The target is a nuclease, possibly a single domain of a larger protein. Its binding site is built mainly from strands and the loops beside them, with a mix of charged, polar and nonpolar side chains.

Target sequence: MKCRRKRRANVAWLILLSLIFSAGCSKNRGREPARPVTLPGGAQTLTGRVVRIADGDTITVLDSMNTQHRIRLQGIDAPESHQAYGNQSKQNLSAMIFDKDVTVIYEKIDQYGRIVGKILLDGKDMNLEQVKAGLAWHYKEYEREQTPEDRELYARAEAEARDARRGLWQDPDPVEPSVFRREERQNGR

The binder is a 66-residue minibinder that meets this site with two helices.

Starting sequence: QSEEDDEEREEQAEAFKEQAQSLVEQFERMKQAAESGGGVSPEEIQQFLFELRLFLQSVAVFLENQ

The predicted pose of the binder on its target:
Amino acid sequence: MKCRRKRRANVAWLILLSLIFSAGCSKNRGREPARPVTLPGGAQTLTGRVVRIADGDTITVLDSMNTQHRIRLQGIDAPESHQAYGNQSKQNLSAMIFDKDVTVIYEKIDQYGRIVGKILLDGKDMNLEQVKAGLAWHYKEYEREQTPEDRELYARAEAEARDARRGLWQDPDPVEPSVFRREERQNGR
Amino acid sequence: QSEEDDEEREEQAEAFKEQAQSLVEQFERMKQAAESGGGVSPEEIQQFLFELRLFLQSVAVFLENQ
């Protein structure tokens, strides 16, 4: 019998089979809310160099294998590129982390296939630093995706930035990015 | 679908193409090392499997939300 191959079931094939099986099981799920998907195995880490800042809450990290990973910063919502303070939010994130070696802690993938994670630079939570600077909102619509500790920490950082009128909080009536996006969709944008 | 949603999906699809190419290149390097007798370290194998798992999981989520 020639099927006695002991190439040890190639891990790539096992993963491909699980993807086929998962796709078949999920075909009737079009009605569920679009939430980030929790990866099996708990929290994971990824290390690499920040090679792109797309906006105030989205970056690209290049790892040691030369693979690029798009990262959505967990727990925050930065102004859109064409929204007030969008460029300032992007520039602040770039000034803090561009071309730096970071650690990404994540356990979820969003509906676009992006890693949703916390960026650590020298042990500091850089997602939180955007909120402290008043250049991103604490993302309350998805706060259940955060640990209780981070929820409280990010909420306090937002309140302090608001009280200090930092960044976007200089505006007496700032518009949440989620509201801004929703209004653009309703207006055909 | 909004234009922003379509742009985001298109950007991620391009990222998947680049990730797939990187995985193929990683595998070919390891295969050559194994065939030449230099061997492949356990750390290299684990890193490759990590990248492959992450890629496949991300693709699955992407396809599920088309």

All structures and outcomes described here are computed predictions, and none comes from an experiment. Each round applies one or two edits to the parent sequence, meaning the best design so far. Edits always refer to binder positions, and they are carried forward only when the variant improves on its parent.

## Round 1: F16K/Q26H

Might the F16K/Q26H variant be expected to bind the target more poorly?

Result: Yes, poorer binding is expected. In helix 1, the binder's Phe16 grazes target Gly113, while its Gln26 rests against target Met65 and hydrogen-bonds to Thr67. The variant has no reliable predicted placement. Either the new charge at 16 or the altered hydrogen-bonding geometry at 26 could be responsible.

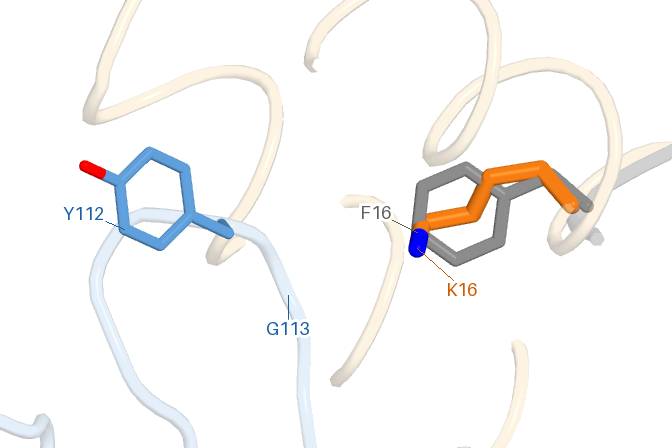
F16K overlaid on the parent's pose near target Tyr112 and Gly113, with the old side chain gray, the new one orange and target residues blue. Dashes in these pictures mark polar contacts in a single prediction; some don't hold up in repeat predictions, and the text doesn't count them.

## Round 2: Q19L/L56I

Does Q19L/L56I help or hurt?

Result: Neither, by prediction. Binder Gln19 hydrogen-bonds to the backbone of target Gln68. A leucine side chain cannot do that, and Leu19 instead lies against target Tyr112 in a different pose. Position 56 has no lasting target contact with either residue. The new arrangement offers no apparent advantage, so the parent sequence stays.

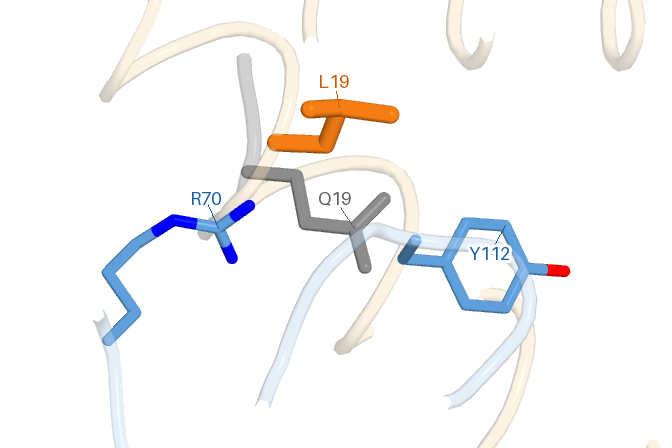
Q19L near target Arg70 and Tyr112, with the parent overlaid on the new pose.

## Round 3: E8W

Does the E8W variant lose affinity for the target?

Result: Yes, a loss is predicted. Glu8, in the binder's first helix, forms salt bridges with target Arg70 and Arg114 and touches Tyr112. With tryptophan, the complex cannot be modelled with confidence. The edit removes the charge and adds a large, rigid ring that may fit poorly among these residues.

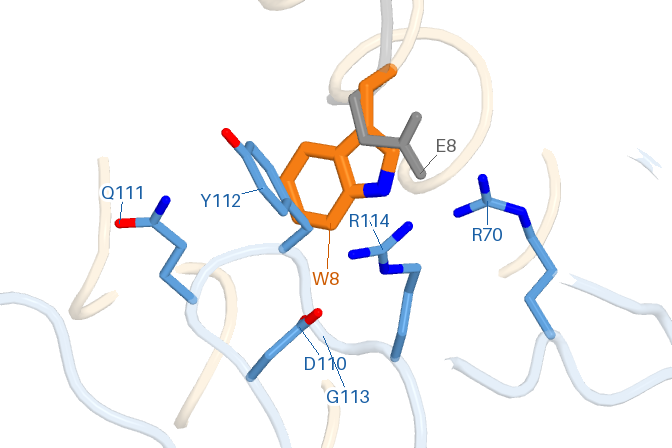
E8W overlaid on the parent's pose near target Arg70, Tyr112 and Arg114.

## Round 4: E8S/E11I

Is this binder improved by E8S/E11I?

Result: It appears not; predicted binding worsens. Binder Glu8 and Glu11 both pair with target Arg70, and neither replacement can form a salt bridge. No dependable pose emerges. Removing both acids without enough packing in return is a plausible cause, though their separate costs are unknown.

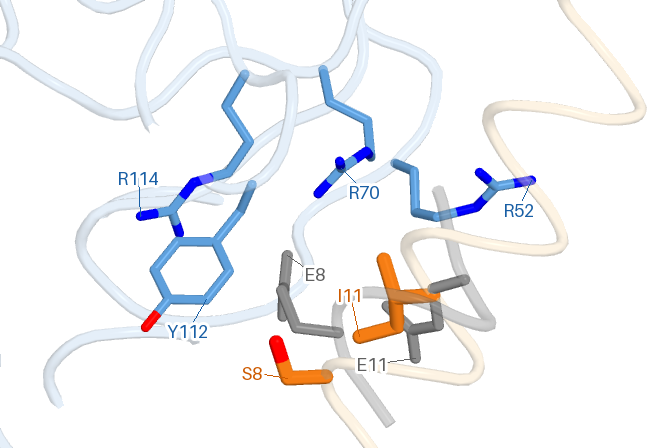
E8S/E11I with target Arg52, Arg70, Tyr112 and Arg114.

## Round 5: E51Q/L52F

Is it true that E51Q/L52F would leave binding to the target unaffected?

Result: Yes, modelled binding is essentially unaffected. In helix 2, binder Glu51 hydrogen-bonds to target His69 but sits near Asp63, another negative charge. Neutral Gln51 hydrogen-bonds to that aspartate and touches target Met65, while position 52 makes no steady contact before or after. Relieving the repulsion seems insufficient here.

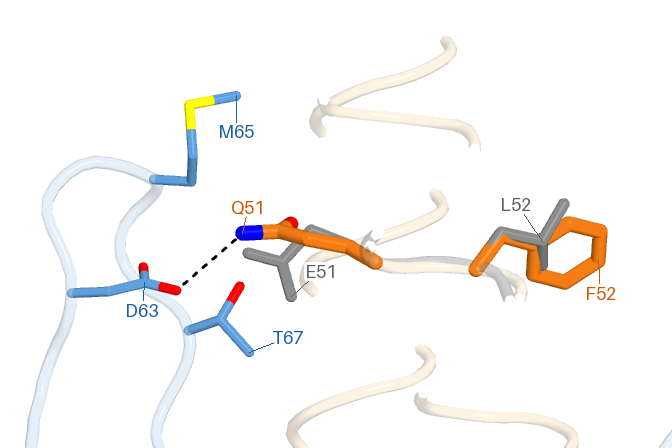
E51Q/L52F near target Asp63, Met65 and Thr67, with the parent overlaid on the new pose.

## Round 6: F16A/E18M

Might F16A/E18M be expected to weaken binding?

Result: Yes, weaker binding is expected. Binder Phe16 and Glu18 only brush target Gly113 and Gln68, respectively, and the variant's placement is uncertain, so the contacts explain little. Both variants lacking Phe16 fare worse, hinting that its ring supports the binder's structure, but each carries a second edit.

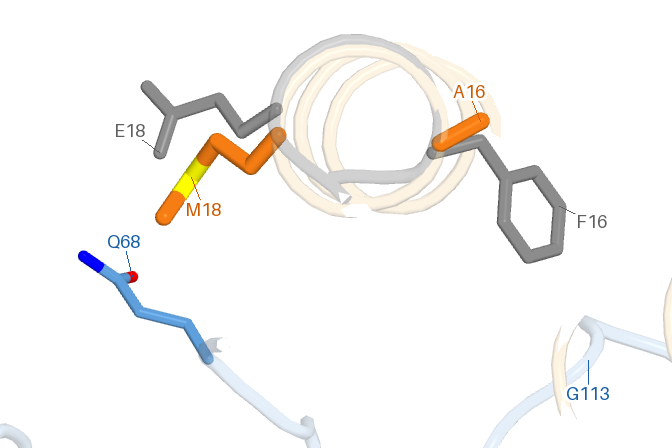
F16A/E18M overlaid on the parent's pose near target Gln68 and Gly113.

## Round 7: Q57E/V61W

Does Q57E/V61W help or hurt?

Result: It is predicted to hurt. On helix 2, binder Gln57 lies against target Leu39, and binder Val61 against target Val37 and Ile109. The variant finds no convincing pose. This nonpolar patch may disfavor a new charge, lack room for tryptophan, or both.

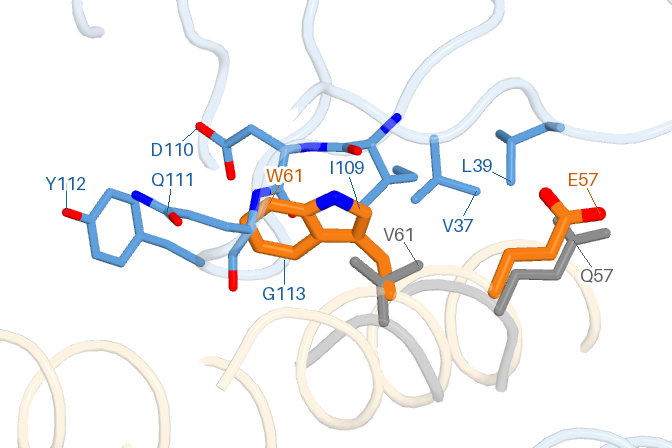
Q57E/V61W overlaid on the parent's pose near target Val37, Leu39 and Ile109.

## Round 8: V61I

Does the V61I variant lose affinity for the target?

Result: No, computed affinity is preserved. Binder Ile61 meets the same target residues as valine, Val37 and Ile109, and binder Glu4 picks up a contact with target Glu80. The patch seems to accept one extra carbon without rewarding it, so valine stays.

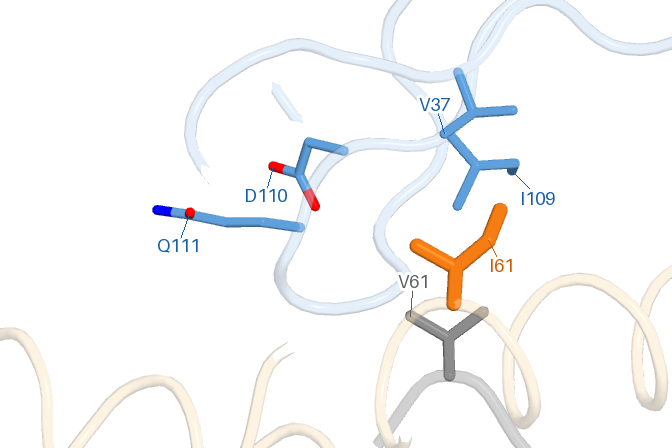
V61I with target Val37, Ile109, Asp110 and Gln111.

## Round 9: E4D

Is this binder improved by E4D?

Result: It appears not; predicted binding is about the same. Binder Glu4 sits near two target acids, Glu80 and Glu184. The shorter Asp4 is close only to Glu184, and binder Gln1 now touches target Arg185. Keeping the negative charge probably leaves the local chemistry much as it is.

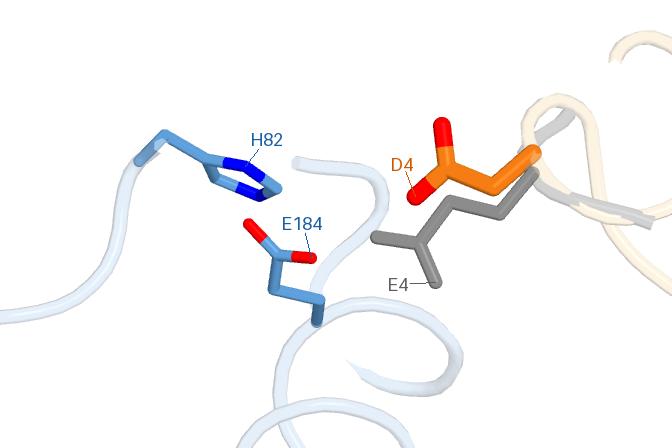
E4D near target His82 and Glu184, with the parent overlaid on the new pose.

## Round 10: F50V/S58Y

Is it true that F50V/S58Y would leave binding unaffected?

Result: No, binding is predicted to drop. Binder Phe50 skims target Gln44, Thr45 and Tyr106, and binder Ser58 lightly meets target Ile109 and Gly113. The variant cannot be placed reliably. Tyrosine may crowd a space that suits serine, or shrinking Phe50 may remove useful support.

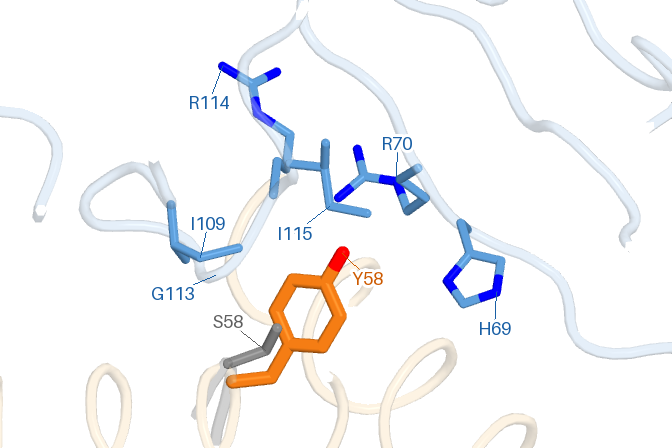
S58Y overlaid on the parent's pose near target Ile109, Gly113 and Ile115.

## Round 11: Q26M/R53L

Might the Q26M/R53L variant be expected to bind more poorly?

Result: Yes, poorer binding is expected. The pose becomes uncertain, and methionine cannot readily replace the hydrogen bond from binder Gln26 to target Thr67. Binder Arg53 has no persistent target contact, but its loss could matter indirectly. As in round 1, the effect of position 26 is not isolated.

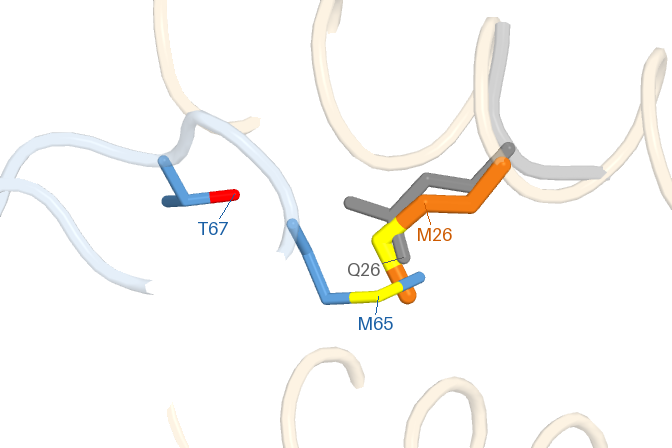
Q26M overlaid on the parent's pose near target Met65 and Thr67.

## Round 12: R9M/E64D

Does R9M/E64D help or hurt?

Result: Neither, according to the prediction. Binder Met9 leans on target Tyr112 as Arg9 does, suggesting that this contact needs no positive charge. Shortening binder Glu64 removes a faint contact with target Arg29. The parent sequence is still the starting design.

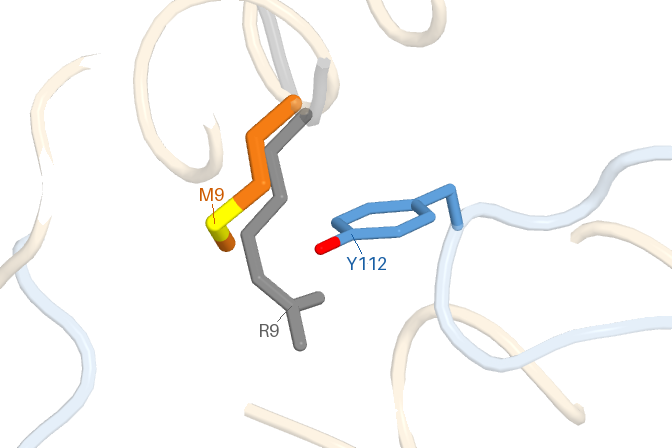
R9M beside target Tyr112, with the parent overlaid on the new pose.

## Round 13: Q12H

Does the Q12H variant lose affinity for the target?

Result: Yes, predicted affinity falls. Binder Gln12 hydrogen-bonds to target Arg70 and sits against Gly113, whereas the histidine variant yields no trustworthy pose. A ring is less adaptable than glutamine's flexible chain and may fit badly so close to the target's backbone.

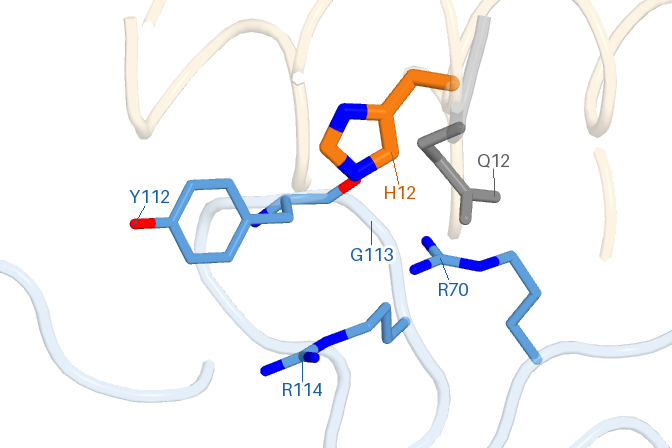
Q12H overlaid on the parent's pose near target Arg70, Tyr112, Gly113 and Arg114.

## Round 14: E51I

Is this binder improved by E51I?

Result: It appears so, with a large predicted gain. Binder Ile51 nestles against target Asp63, Thr67 and His69, and the repulsion from Asp63 is gone. The gain comes despite two lost hydrogen bonds, from binder Glu51 to target His69 and from binder Gln26 to target Thr67.

Glutamine also removes the charge in round 5, alongside L52F, without benefit. Isoleucine's branched, nonpolar shape therefore probably matters beyond its neutrality. This variant becomes the parent sequence.

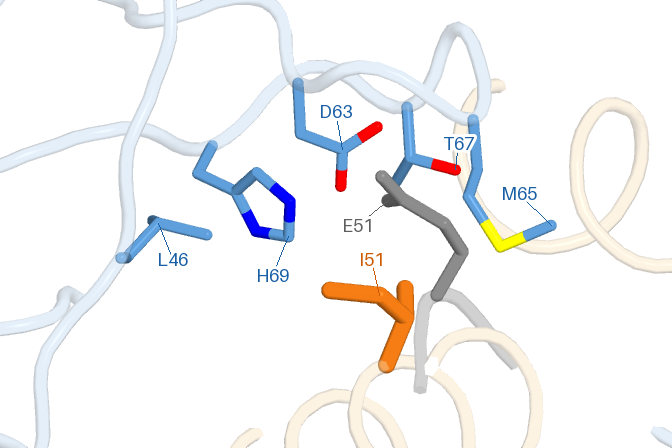
E51I with target Leu46, Asp63, Met65, Thr67 and His69.

## Round 15: E8M/A15L

Is it true that E8M/A15L would leave binding unaffected?

Result: No, modelled binding rises greatly. Binder Met8 gives up the salt bridges to target Arg70 and Arg114 but stays against Tyr112. Binder Leu15 covers target Gln68 and Arg70, where alanine reaches only Arg70. Elsewhere, binder Glu18 gains a hydrogen bond to target Gln68, binder Ser22 settles against target Thr67, and binder Leu63 shifts from target Ile20 to Ala23.

Glu8 is thus replaceable in this setting. Flexible methionine may fit better than the bulky tryptophan or small serine tried earlier, but the parent differs and Leu15 could supply much of the gain. Both edits join E51I in the parent sequence.

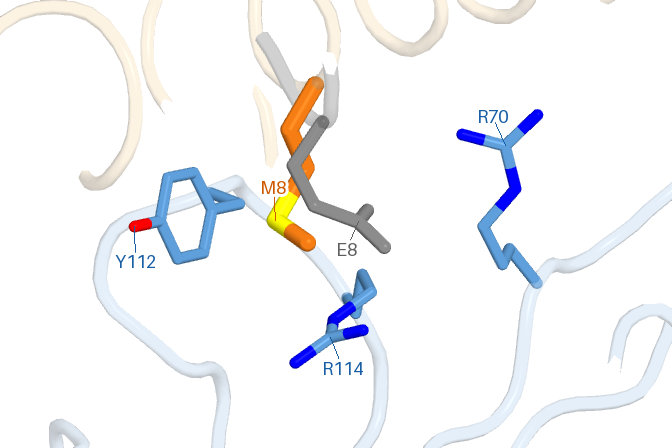
E8M with target Arg70, Tyr112 and Arg114.

## Round 16: Q1P/L15D

Might the Q1P/L15D variant be expected to bind more poorly?

Result: Yes, far poorer binding is expected. Position 1 has no steady target contact either way, which points toward position 15. Binder Asp15 forms a salt bridge with target Arg70 in place of leucine's packing. Binder Arg9 gains a hydrogen bond to the backbone of target Gln111, but binder Glu18, Ser22 and Phe48 lose interactions with target Gln68, Thr67 and Met65, respectively.

A charged group must shed water to enter an interface, and a salt bridge may not repay that cost. Neither edit is kept.

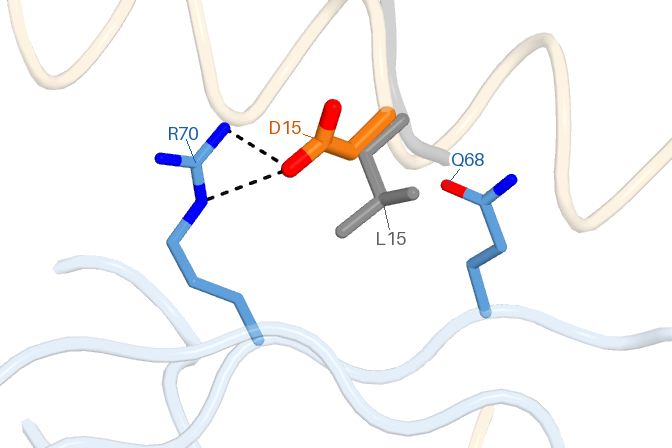
L15D with target Gln68 and Arg70.

## Round 17: Q12M/S22T

Does Q12M/S22T help or hurt?

Result: It helps predicted binding. In the current parent, binder Gln12 only grazes target Arg70, Tyr112, Gly113 and Arg114. Met12 presses against them, perhaps because its flexible chain can follow a surface that histidine's ring cannot. Binder Thr22 rests on target Asn66, giving up serine's hydrogen bond to that residue's backbone and its contact with target Thr67.

Binder Met8 also gains packing with target Arg114, binder Phe16 with target Gly113, and binder Gln26 hydrogen-bonds to the backbone of target Met65. Both edits are kept, and the credit cannot be divided between them.

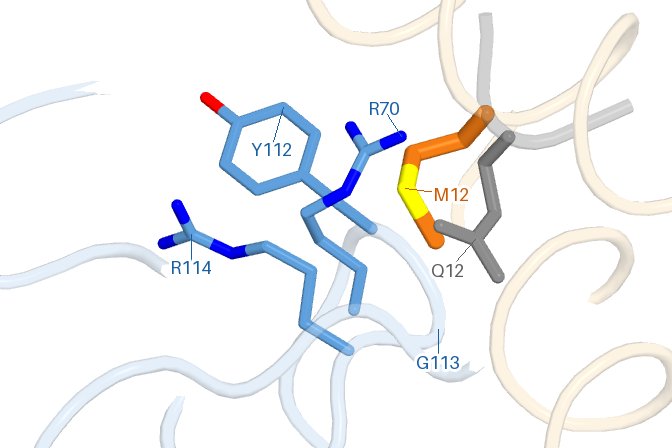
Q12M with target Arg70, Tyr112, Gly113 and Arg114.

## The best design

The best design carries E8M/Q12M/A15L/S22T/E51I. It is predicted to bind far better than the start, and its interface is modelled with confidence.

Final sequence: QSEEDDEMREEMAELFKEQAQTLVEQFERMKQAAESGGGVSPEEIQQFLFILRLFLQSVAVFLENQ

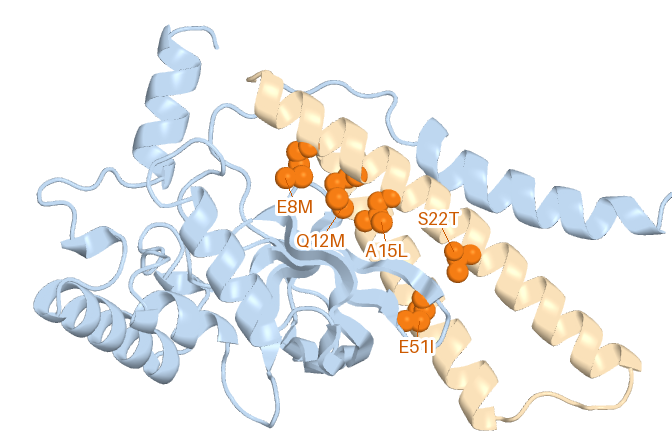
The final complex, with the target pale blue, the binder pale orange and side chains that differ from the start as orange spheres.

## What this target wants

The predictions favor nonpolar side chains of moderate size, even opposite charged target residues. The clearest case is isoleucine at binder position 51, against target Asp63, Thr67 and His69. On helix 1, they favor methionine at 8 and 12 and leucine at 15, a stripe covering target Gln68, Arg70 and Tyr112 through Arg114, although each arrives with a partner edit.

Polar contacts flank that stripe in the favored design: binder Asp5 with target Tyr112, Glu11 with target Arg70, Glu18 and Gln19 with target Gln68, and Gln26 with target Met65. On helix 2, valine or isoleucine at 61 suits target Val37 and Ile109.

The predictions disfavor tryptophan at 8 and histidine at 12. Paired edits also argue, less directly, against large aromatics at 58 and 61, an acid at 57, and replacing Phe16 or Gln26. At position 15, they strongly favor the design with leucine's packing over the one with aspartate's salt bridge.